Antibody changes at the ThiS interface

A lysine on a short helix, held by glutamates from the antibody, marks this site on the thiamine biosynthesis protein ThiS from Bacteroidota. The binder is an antibody Fv. All structures and binding outcomes here are computed predictions, not measurements.

Target sequence: MEVIVNNERTPITSNKLSALLDQLNIKESKGVAVAINDRVLPKKHWPTQTLKDQDKVTIIRATQGG

Starting Fv: VH: QVQLQQSGAELARPGASVKLSCKASGYTFTDYEMNWVKQRTGQGLEWIGEIIPLFGFTYYNEKFKGKATLTADKSSSTAYMQLSSLTSEDSAVYFCTREYFDRYSYYSVLDYWGQGTLVTVSA VL: QAVVTQESALTTSPGETVTLTCRSSTGAEELARFTNWVQEKPDHLFTGLIGGASNRLPGVPARFSGSLIGDKAALTITGAQTEDEAIYFCALFGPWDTVFGGGTKLTVL

Predicted starting complex, target first:
């Protein structure tokens, strides 16, 4: 199945958001927000969130250099 | 050394608005979510809502939609809660509390709390 | 809407093991990931203890532990101390809100 990550088609083998984040090499949650179908998901719910085929996933990153 | 310093007690008339502040120190303000909690005398705790200060995203308990407005000022490391259209039901102590999130163990907890701000609404 | 239930009061003695419980109408699976425990000491001194039902925060004494027992989350104090006299709240992080239990007043005599 496939999801749309920041407007790019992305094949996935698991329906878990956590697996998608691992596939995208997103290891640090600081400065990151995730929206699913334009709804921002609180970080505490990332581990239990599942994805459907063609879900829109938006990875939002802060760009301030530290 | 993490501290959440809340603004002083408020005395307000019905129908007025108040804006409470919560100044964070001892940590990077934009790295953590901030929650607001209500405690009435002799009652338990009610969650009002939370804000993600880095982005300004907010979430509200349905009971407090239209009552509470959460904002954050990243430059002063301060979270705010405005309570509008005050009634006697809004008389309580209000707390800000930081939400710690462990990205490795994937758990959250309300780890540090402010000292509370008493709001009294009287005719 | 979740309903979170705790014992209203418990009494223990120094050195004793005491267990506080927290039950949610949403079931045990949500408790395992979304339960956190908070301590309130006199004059609104709140401190987080445990998240994800069992993960003790850094700096929290090792005598505090969290677990699941049947359909409940549990906070166990192994070897209670007089300074542990406090009100203990469990909170459940739901999808769109956070719900607190009524709190358990622990007396250590």
């Amino acid at each position: 199945m496939e999801v749309i990550v920041n407007n790019e088609r992305t094949p996935i083998t698991s329906n878990k958001l956590s697996a998608l984040l691992d596939q995208l090499n997103i290891k640090e949650s600081k400065g990151v927000a995730v929206a699913i179908n334009d709804r921002v998901l609180p970080k505490k719910h990332w581990p239990t969130q599942t994805l459907k085929d063609q879900d829109k996933v938006t990875i939002i990153r802060a760009t301030q250099g530290g | 050394q993490v501290q959440l310093q809340q603004s002083g007690a408020e005395l307000a008339r019905p129908g007025a608005s108040v804006k409470l502040s919560c100044k964070a120190s001892g940590y990077t303000f934009t790295d953590y979510e901030m929650n607001w909690v209500k405690q009435r005398t002799g009652q338990g705790l009610e969650w009002i809502g939370e804000i993600i200060p880095l982005f300004g995203f907010t979430y509200y308990n349905e009971k407090f939609k239209g009552k509470a407005t959460l904002t954050a000022d990243k430059s002063s490391s301060t979270a705010y809660m405005q309570l509008s259209s005050l009634t006697s039901e809004d008389s309580a102590v209000y707390f800000c509390t930081r939400e710690y999130f462990d990205r490795y163990s994937y758990y959250s907890v309300l780890d540090y709390w402010g000292q509370g701000t008493l709001v009294t609404v009287s005719a | 809407q979740a309903v979170v239930t705790q014992e209203s009061a418990l009494t223990t003695s120094p050195g004793e093991t005491v267990t506080l419980t927290c039950r949610s109408s949403t079931g045990a699976e949500e408790l395992a990931r979304f339960t956190n425990w908070v301590q309130e000491k006199p004059d609104h001194l709140f401190t987080g203890l445990i998240g994800g039902a069992s993960n003790r925060l850094p700096g929290v004494p090792a005598r505090f532990s969290g677990s699941l027992i049947g359909d409940k989350a549990a906070l166990t104090i192994t070897g209670a101390q007089t300074e542990d006299e406090a009100i203990y709240f469990c909170a459940l992080f739901g999808p769109w809100d956070t719900v607190f239990g009524g709190g358990t007043k622990l007396t250590v005599l």

Numbering is sequential along each chain. Antibody residues are marked heavy or light, and unmarked residues belong to the target.

That lysine, Lys44, forms salt bridges with heavy Glu50 and heavy Glu99, while the light chain gathers around neighboring His45. Heavy Phe55 and heavy Phe57, in CDR-H2, cover a largely nonpolar patch around Ala33, Val40 and Ile60. Each mutant is made from and compared with the parent, meaning the best design so far.

1. Heavy F101Y adds a hydroxyl to a CDR-H3 ring that lies against Lys43 and Lys44. Predicted binding is weaker, and the change is dropped. The tyrosine keeps Lys43 but leaves Lys44 for Ser29, Trp46 and Pro47, while heavy Phe55 loses Gly31 and Val32. Accommodating the hydroxyl in this parent may shift the heavy chain away from useful packing.

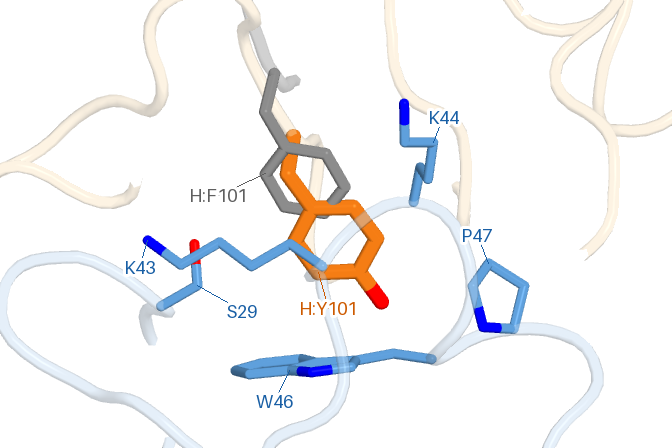
Heavy F101Y near Ser29, Lys43, Lys44, Trp46 and Pro47, with the old side chain gray, the new one orange and target residues blue. Throughout, dashed lines are the polar contacts of just the one model drawn; the description keeps to bonds found in a majority of the models.

2. Heavy F101Q and light F34E replace the ring on Lys43 and Lys44 and a CDR-L1 ring on His45. The pair is strongly disfavored by the calculation, so the parent stays. The mutant cannot be placed reliably on the target. Lost aromatic packing is a plausible cause, though neither change can be singled out.

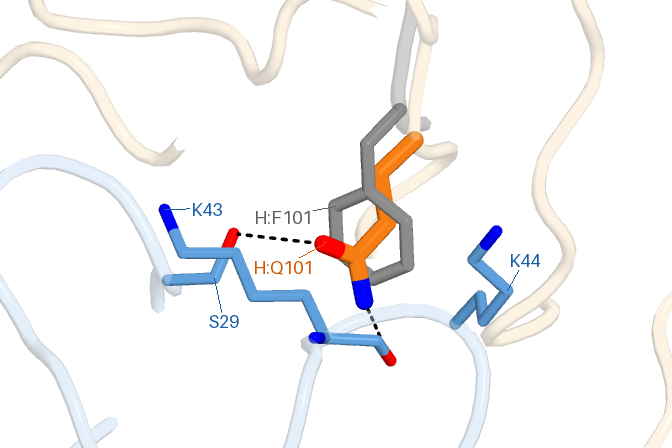
Heavy F101Q, with target Ser29, Lys43 and Lys44.

3. Heavy Y59N shortens a CDR-H2 residue that hydrogen bonds to the Val40 backbone and rests against Val40 and Pro42. The change is predicted to be neutral and is not kept. Asparagine preserves the hydrogen bond without the packing, and heavy Phe57 gains Ala33. The backbone bond may therefore matter more here than the ring.

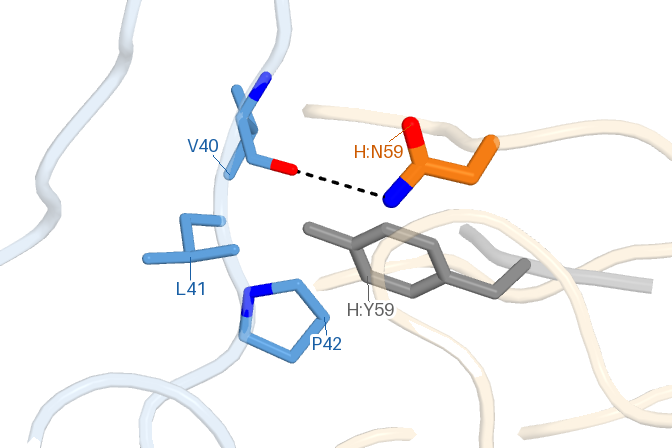
Heavy Y59N beside target Val40, Leu41 and Pro42.

4. Heavy F57S removes the ring covering Val40 and Ile60, while heavy F101Y alters the one on Lys43 and Lys44. Together they are predicted to impair binding, and both are set aside. Serine reaches only Val40, and heavy Phe55 again loses Gly31 and Val32. The tyrosine adds Ser29 and Pro47, and heavy Asp31 trades its Lys30 salt bridge for backbone hydrogen bonds. Poorer coverage of the nonpolar patch may contribute, but heavy F101Y is disfavored even alone.

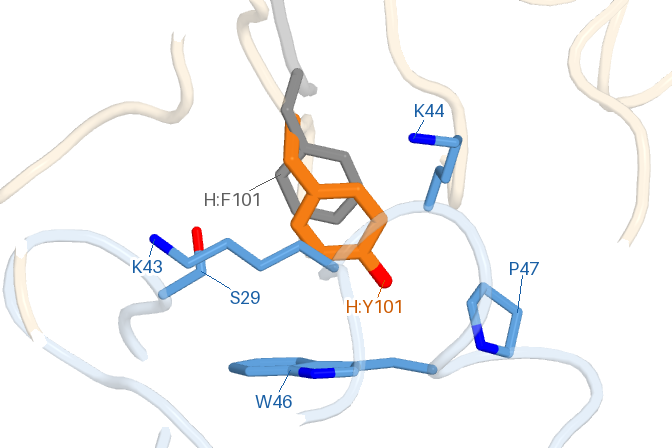
Heavy F101Y among target Ser29, Lys43, Lys44, Trp46 and Pro47.

5. Heavy F101Y is now paired with heavy R103D, also in CDR-H3. The phenylalanine contacts Lys43 and Lys44, whereas the arginine only grazes Lys27, Glu28 and Ser29. Predicted binding is stronger, and this mutant becomes the parent. Aspartate settles against Glu28 and hydrogen bonds to the side chain and backbone of Ser29; tyrosine adds Ser29 while retaining the lysines. Comparison with mutant 1 points to heavy R103D as the source of the gain, probably because a short hydrogen bond acceptor fits this loop better than a long cation.

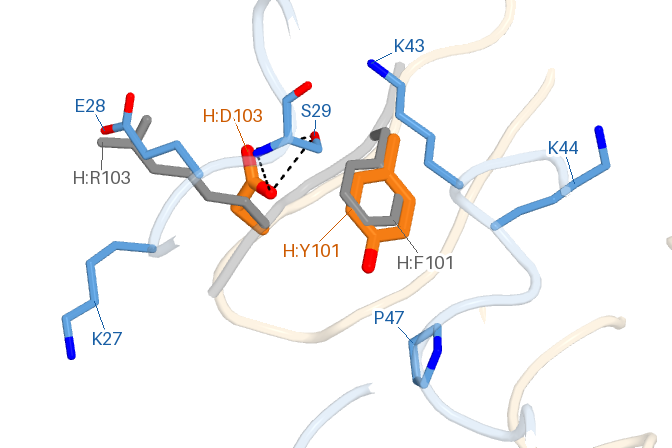
Heavy F101Y and heavy R103D, with target Lys27, Glu28, Ser29, Lys43 and Lys44.

6. Heavy D31Y replaces the CDR-H1 aspartate that forms a salt bridge with Lys30, and heavy Y101G removes the side chain on Ser29, Lys43 and Lys44. The calculation disfavors the mutant, leaving the parent in place. Heavy Tyr31 touches Lys30 without pairing charges, glycine makes no lasting contact, and heavy Glu33 loses a salt bridge to Lys44. Lost charge pairing and lost ring packing could each contribute.

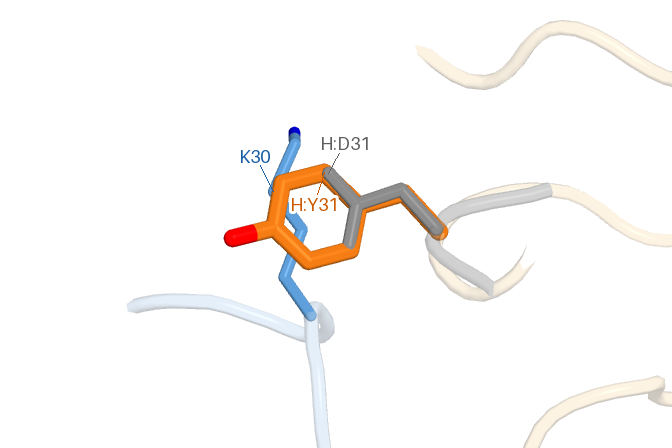
Heavy D31Y next to target Lys30.

7. Light R33K exchanges a CDR-L1 arginine resting on Pro47 for another cation. It is predicted to be tolerated, with no advantage, and is not carried forward. Lysine touches Thr48 instead, and heavy Asp31 gains a backbone hydrogen bond with Lys43. One contact along the helix seems to substitute for another.

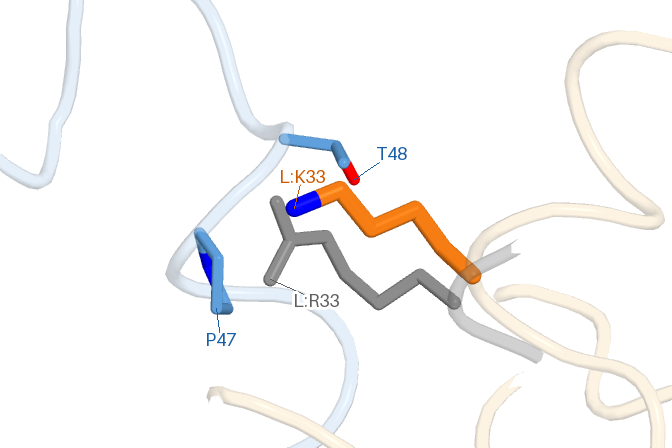
Light R33K beside target Pro47 and Thr48.

8. Heavy Y106K puts a flexible, charged side chain in place of a CDR-H3 ring lying on Pro47. The change is predicted to improve binding and joins the parent. Lysine also lies on Pro47, so the contacts do not explain the gain. They do suggest that an aliphatic chain can supply this packing.

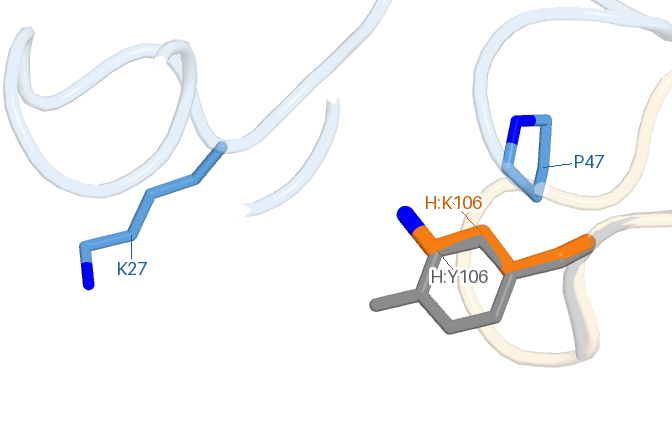
Heavy Y106K, with target Lys27 and Pro47.

9. Light R33Y changes the residue on Pro47, and light F93M changes a CDR-L3 residue that contacts Lys44 and makes a backbone hydrogen bond with His45. The combination is predicted to be deleterious and is discarded. Tyrosine moves to Thr48, methionine keeps the old contacts, and heavy Glu33 loses its salt bridge to Lys44. A flexible methionine may enclose Lys44 less well than a ring, but its effect is not isolated.

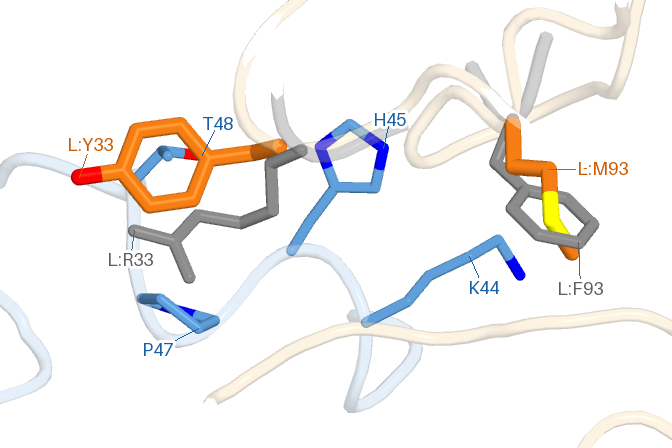
Light F93M and light R33Y near target Lys44, His45, Pro47 and Thr48.

10. Light E30A removes a charge from a CDR-L1 position with no persistent target contact. Predicted binding is essentially unchanged, and the parent is retained. Alanine does not engage the target either, consistent with a position outside the interface.

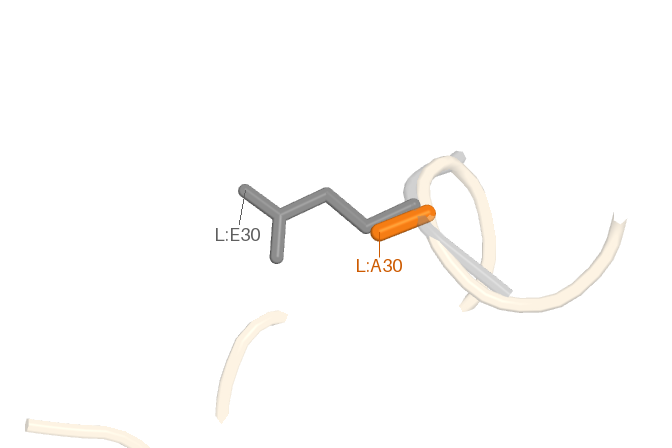
Light E30A, with no target residue close enough to be drawn.

11. Light A53G alters a CDR-L2 residue that makes no stable contact, while light P95I replaces a CDR-L3 proline against His45. This mutant is favored by the calculation, and both changes pass into the parent. Isoleucine keeps the packing and adds a backbone hydrogen bond with His45; glycine remains unengaged. Replacing proline frees a backbone NH, a plausible source of the gain, although neither change is tested alone. The gain comes despite heavy Glu33 losing its Lys44 salt bridge and light Arg33 leaving Pro47.

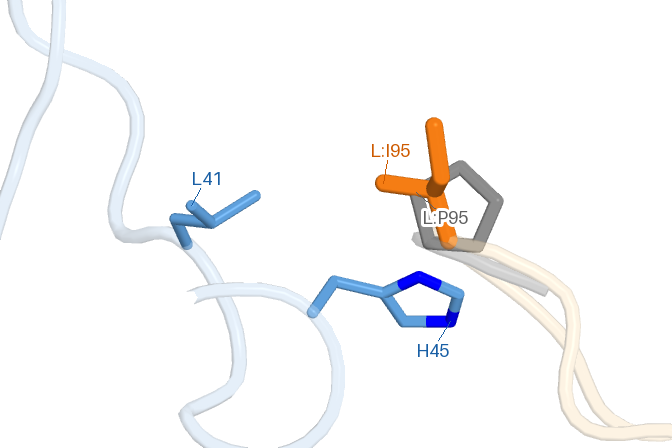
Light P95I beside target Leu41 and His45.

12. Heavy Y101F takes the hydroxyl from the ring on Ser29, Lys43 and Lys44, and light I95K replaces the isoleucine on His45. The predicted effect is neutral, so neither is adopted. Phenylalanine keeps those contacts and adds Pro47. Lysine preserves the His45 packing and backbone bond, touches Leu41 and hydrogen bonds to Gln49. Unless opposing effects cancel, the ring and the backbone bond appear to matter more than the exact side chains.

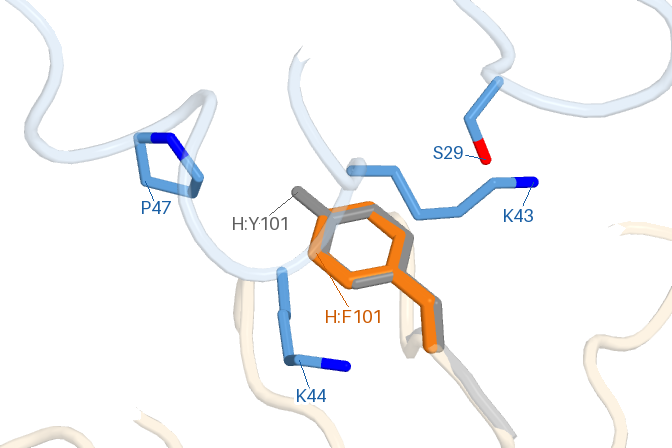
Heavy Y101F among target Ser29, Lys43, Lys44 and Pro47.

13. Heavy F55M and heavy F57A replace both CDR-H2 phenylalanines. The first spans Gly31 to Ala33 and Ile60 to Ala62; the second covers Ala33, Val40 and Ile60. Binding is predicted to weaken, and the parent stands. Methionine reaches just Ala33 and Ile60, alanine just Val40, and heavy Asp31 exchanges its salt bridge for backbone hydrogen bonds. Broad rings probably cover these strands better than a narrow chain and a methyl group.

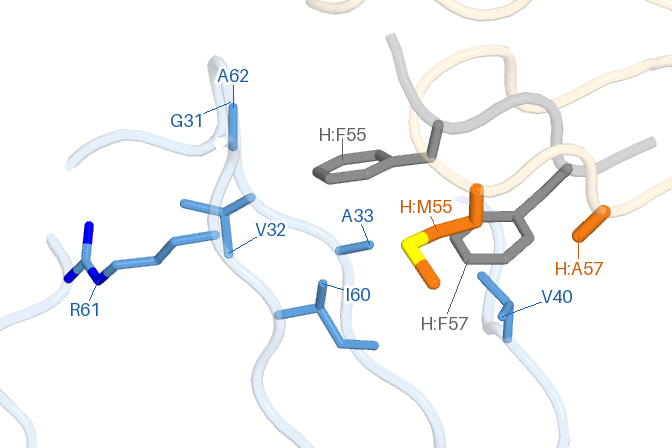
Heavy F55M and heavy F57A, with target Gly31 to Ala33, Val40 and Ile60 to Ala62.

14. Heavy S108N enlarges a small CDR-H3 residue that sits against Lys44. The change is predicted to be damaging and is left behind. Asparagine still touches Lys44, while heavy Phe57 loses Ala33. The contacts offer no clear cause, though the larger amide may crowd the space around the lysine.

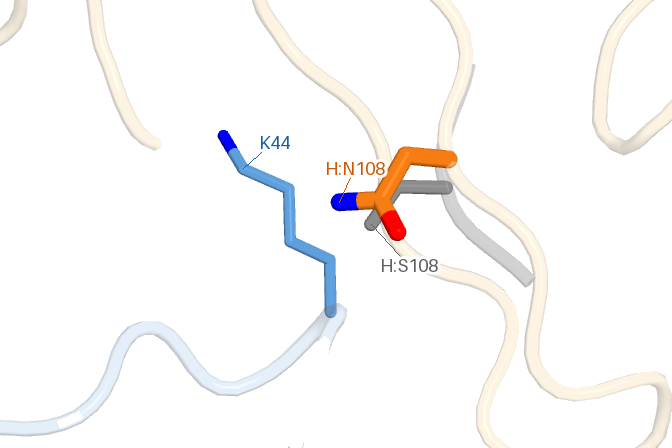
Heavy S108N next to target Lys44.

15. Heavy F57D puts an acid where a ring covers Ala33, Val40 and Ile60, and heavy Y101R puts a base where a ring meets Ser29, Lys43 and Lys44. Predicted binding is far weaker, and the mutant is rejected. No dependable arrangement of the complex emerges. A carboxylate on nonpolar surface and a cation beside lysines could both be costly.

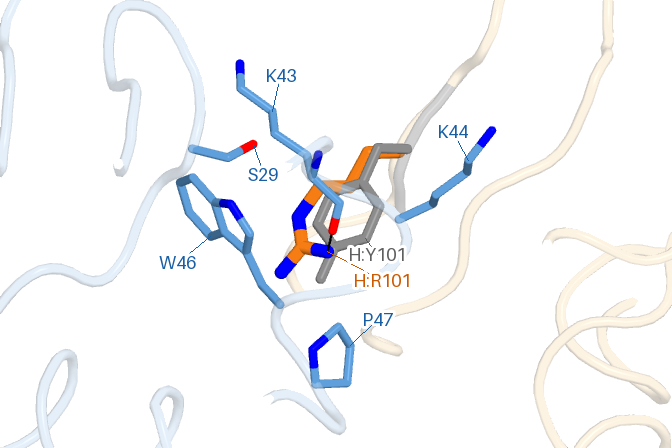
Heavy Y101R, with target Ser29, Lys43, Lys44, Trp46 and Pro47.

16. Heavy D103N neutralizes the aspartate that lies against Glu28 and hydrogen bonds to Ser29; light F34Q replaces the ring on His45 and Thr48. The pair is predicted to impair binding severely and is not kept. Asparagine hydrogen bonds to Glu28 and Ser29 but no longer packs against them. Glutamine bonds to His45 and the Lys44 backbone but leaves Thr48, and light Phe93 loses its backbone bond with His45. The new polar contacts apparently fail to repay what is lost, and either change could be responsible.

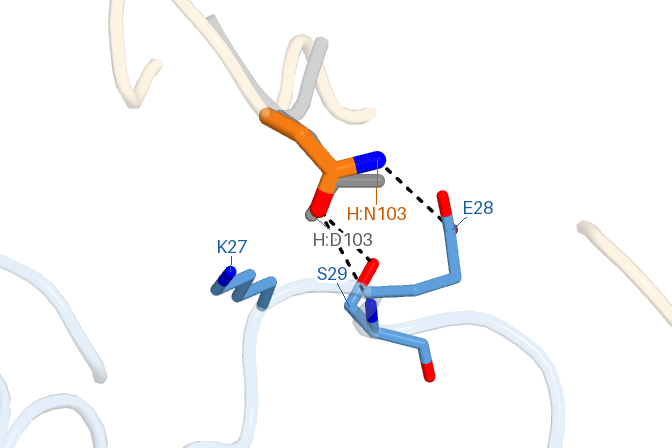
Heavy D103N beside target Lys27, Glu28 and Ser29.

17. Heavy F55M replaces the ring spanning Gly31 to Ala33 and Ile60 to Ala62, while light F34Y adds a hydroxyl to the ring on His45 and Thr48. The calculation heavily disfavors this mutant, and the parent is unchanged. Tyrosine keeps its packing and hydrogen bonds to His45, Thr48 and the Lys44 backbone. Methionine touches only Ala33, Val40 and Ile60, heavy Phe57 loses Ala33 and Ile60, and heavy Asp31 loses its salt bridge. Disruption of the nonpolar patch may outweigh the added hydrogen bonds, with either change potentially shifting the fit.

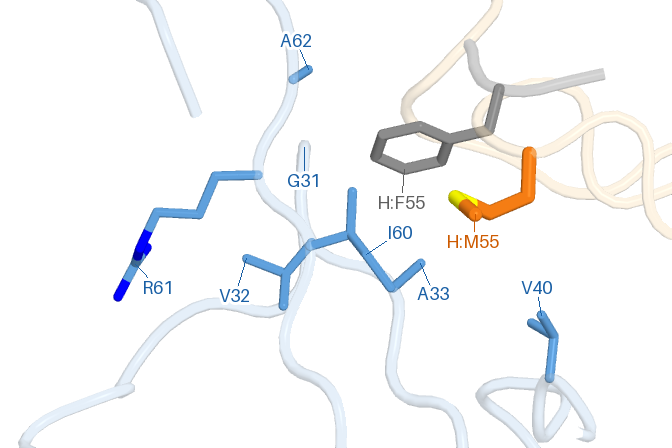
Heavy F55M near target Gly31 to Ala33, Val40 and Ile60 to Ala62.

18. Heavy F57H makes the ring on Ala33, Val40 and Ile60 smaller and more polar, and heavy Y59P replaces the tyrosine that bonds to the Val40 backbone and touches Pro42. These changes are predicted to be highly deleterious and are dropped. Histidine retains only Val40, while proline loses the hydrogen bond and scarcely reaches Pro42. Heavy Phe55 also loses Arg61, and light Trp96 loses Val40 and Leu41, suggesting a disturbance that spreads beyond CDR-H2.

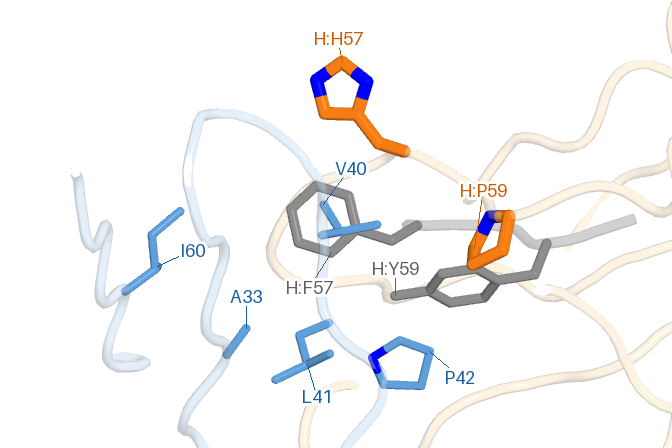
Heavy F57H and heavy Y59P, with target Ala33, Val40, Leu41, Pro42 and Ile60.

The best design is mutant 11, which carries heavy F101Y, R103D and Y106K with light A53G and P95I. Its predicted binding is far stronger than that of the starting Fv, and its interface is modelled with confidence.

Final Fv: VH: QVQLQQSGAELARPGASVKLSCKASGYTFTDYEMNWVKQRTGQGLEWIGEIIPLFGFTYYNEKFKGKATLTADKSSSTAYMQLSSLTSEDSAVYFCTREYYDDYSKYSVLDYWGQGTLVTVSA VL: QAVVTQESALTTSPGETVTLTCRSSTGAEELARFTNWVQEKPDHLFTGLIGGGSNRLPGVPARFSGSLIGDKAALTITGAQTEDEAIYFCALFGIWDTVFGGGTKLTVL

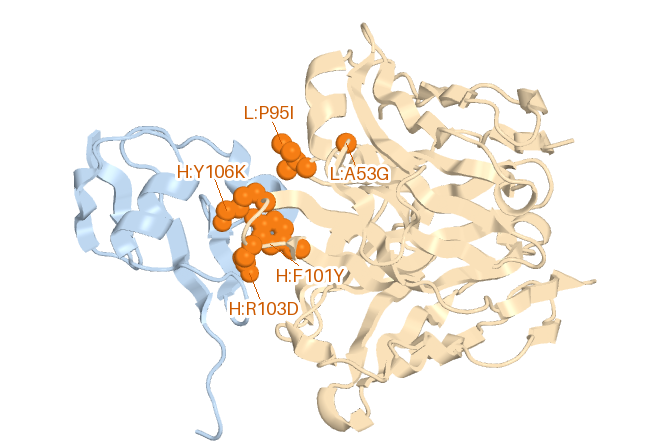
The whole final complex, with the target pale blue, the binder pale orange and side chains that differ from the start as orange spheres.

The predictions favor broad nonpolar rings at heavy 55 and 57, over the patch around Ala33, Val40 and Ile60. Every mutant that replaces either ring is disfavored, though each also carries a second change. At heavy 59, tyrosine and asparagine both serve, and both hydrogen bond to the Val40 backbone. For the loop around Ser29, the calculation prefers aspartate to arginine at heavy 103, alongside tyrosine or phenylalanine at heavy 101.

Along the helix, the favored design surrounds Lys44 with heavy Glu50 and heavy Glu99, neither of which is varied, plus light Phe93 and a small serine at heavy 108. Lysine is preferred to tyrosine at heavy 106. His45 is met by light Phe34 and the CDR-L3 backbone, where either isoleucine or lysine at light 95 makes a hydrogen bond that proline does not.

The predictions argue against asparagine at heavy 108 and against combinations that shrink or charge the CDR-H2 phenylalanines, put proline at heavy 59, remove the ring at heavy 101 or make light 34 more polar. In these models, extra hydrogen bonds do not make up for lost aromatic packing.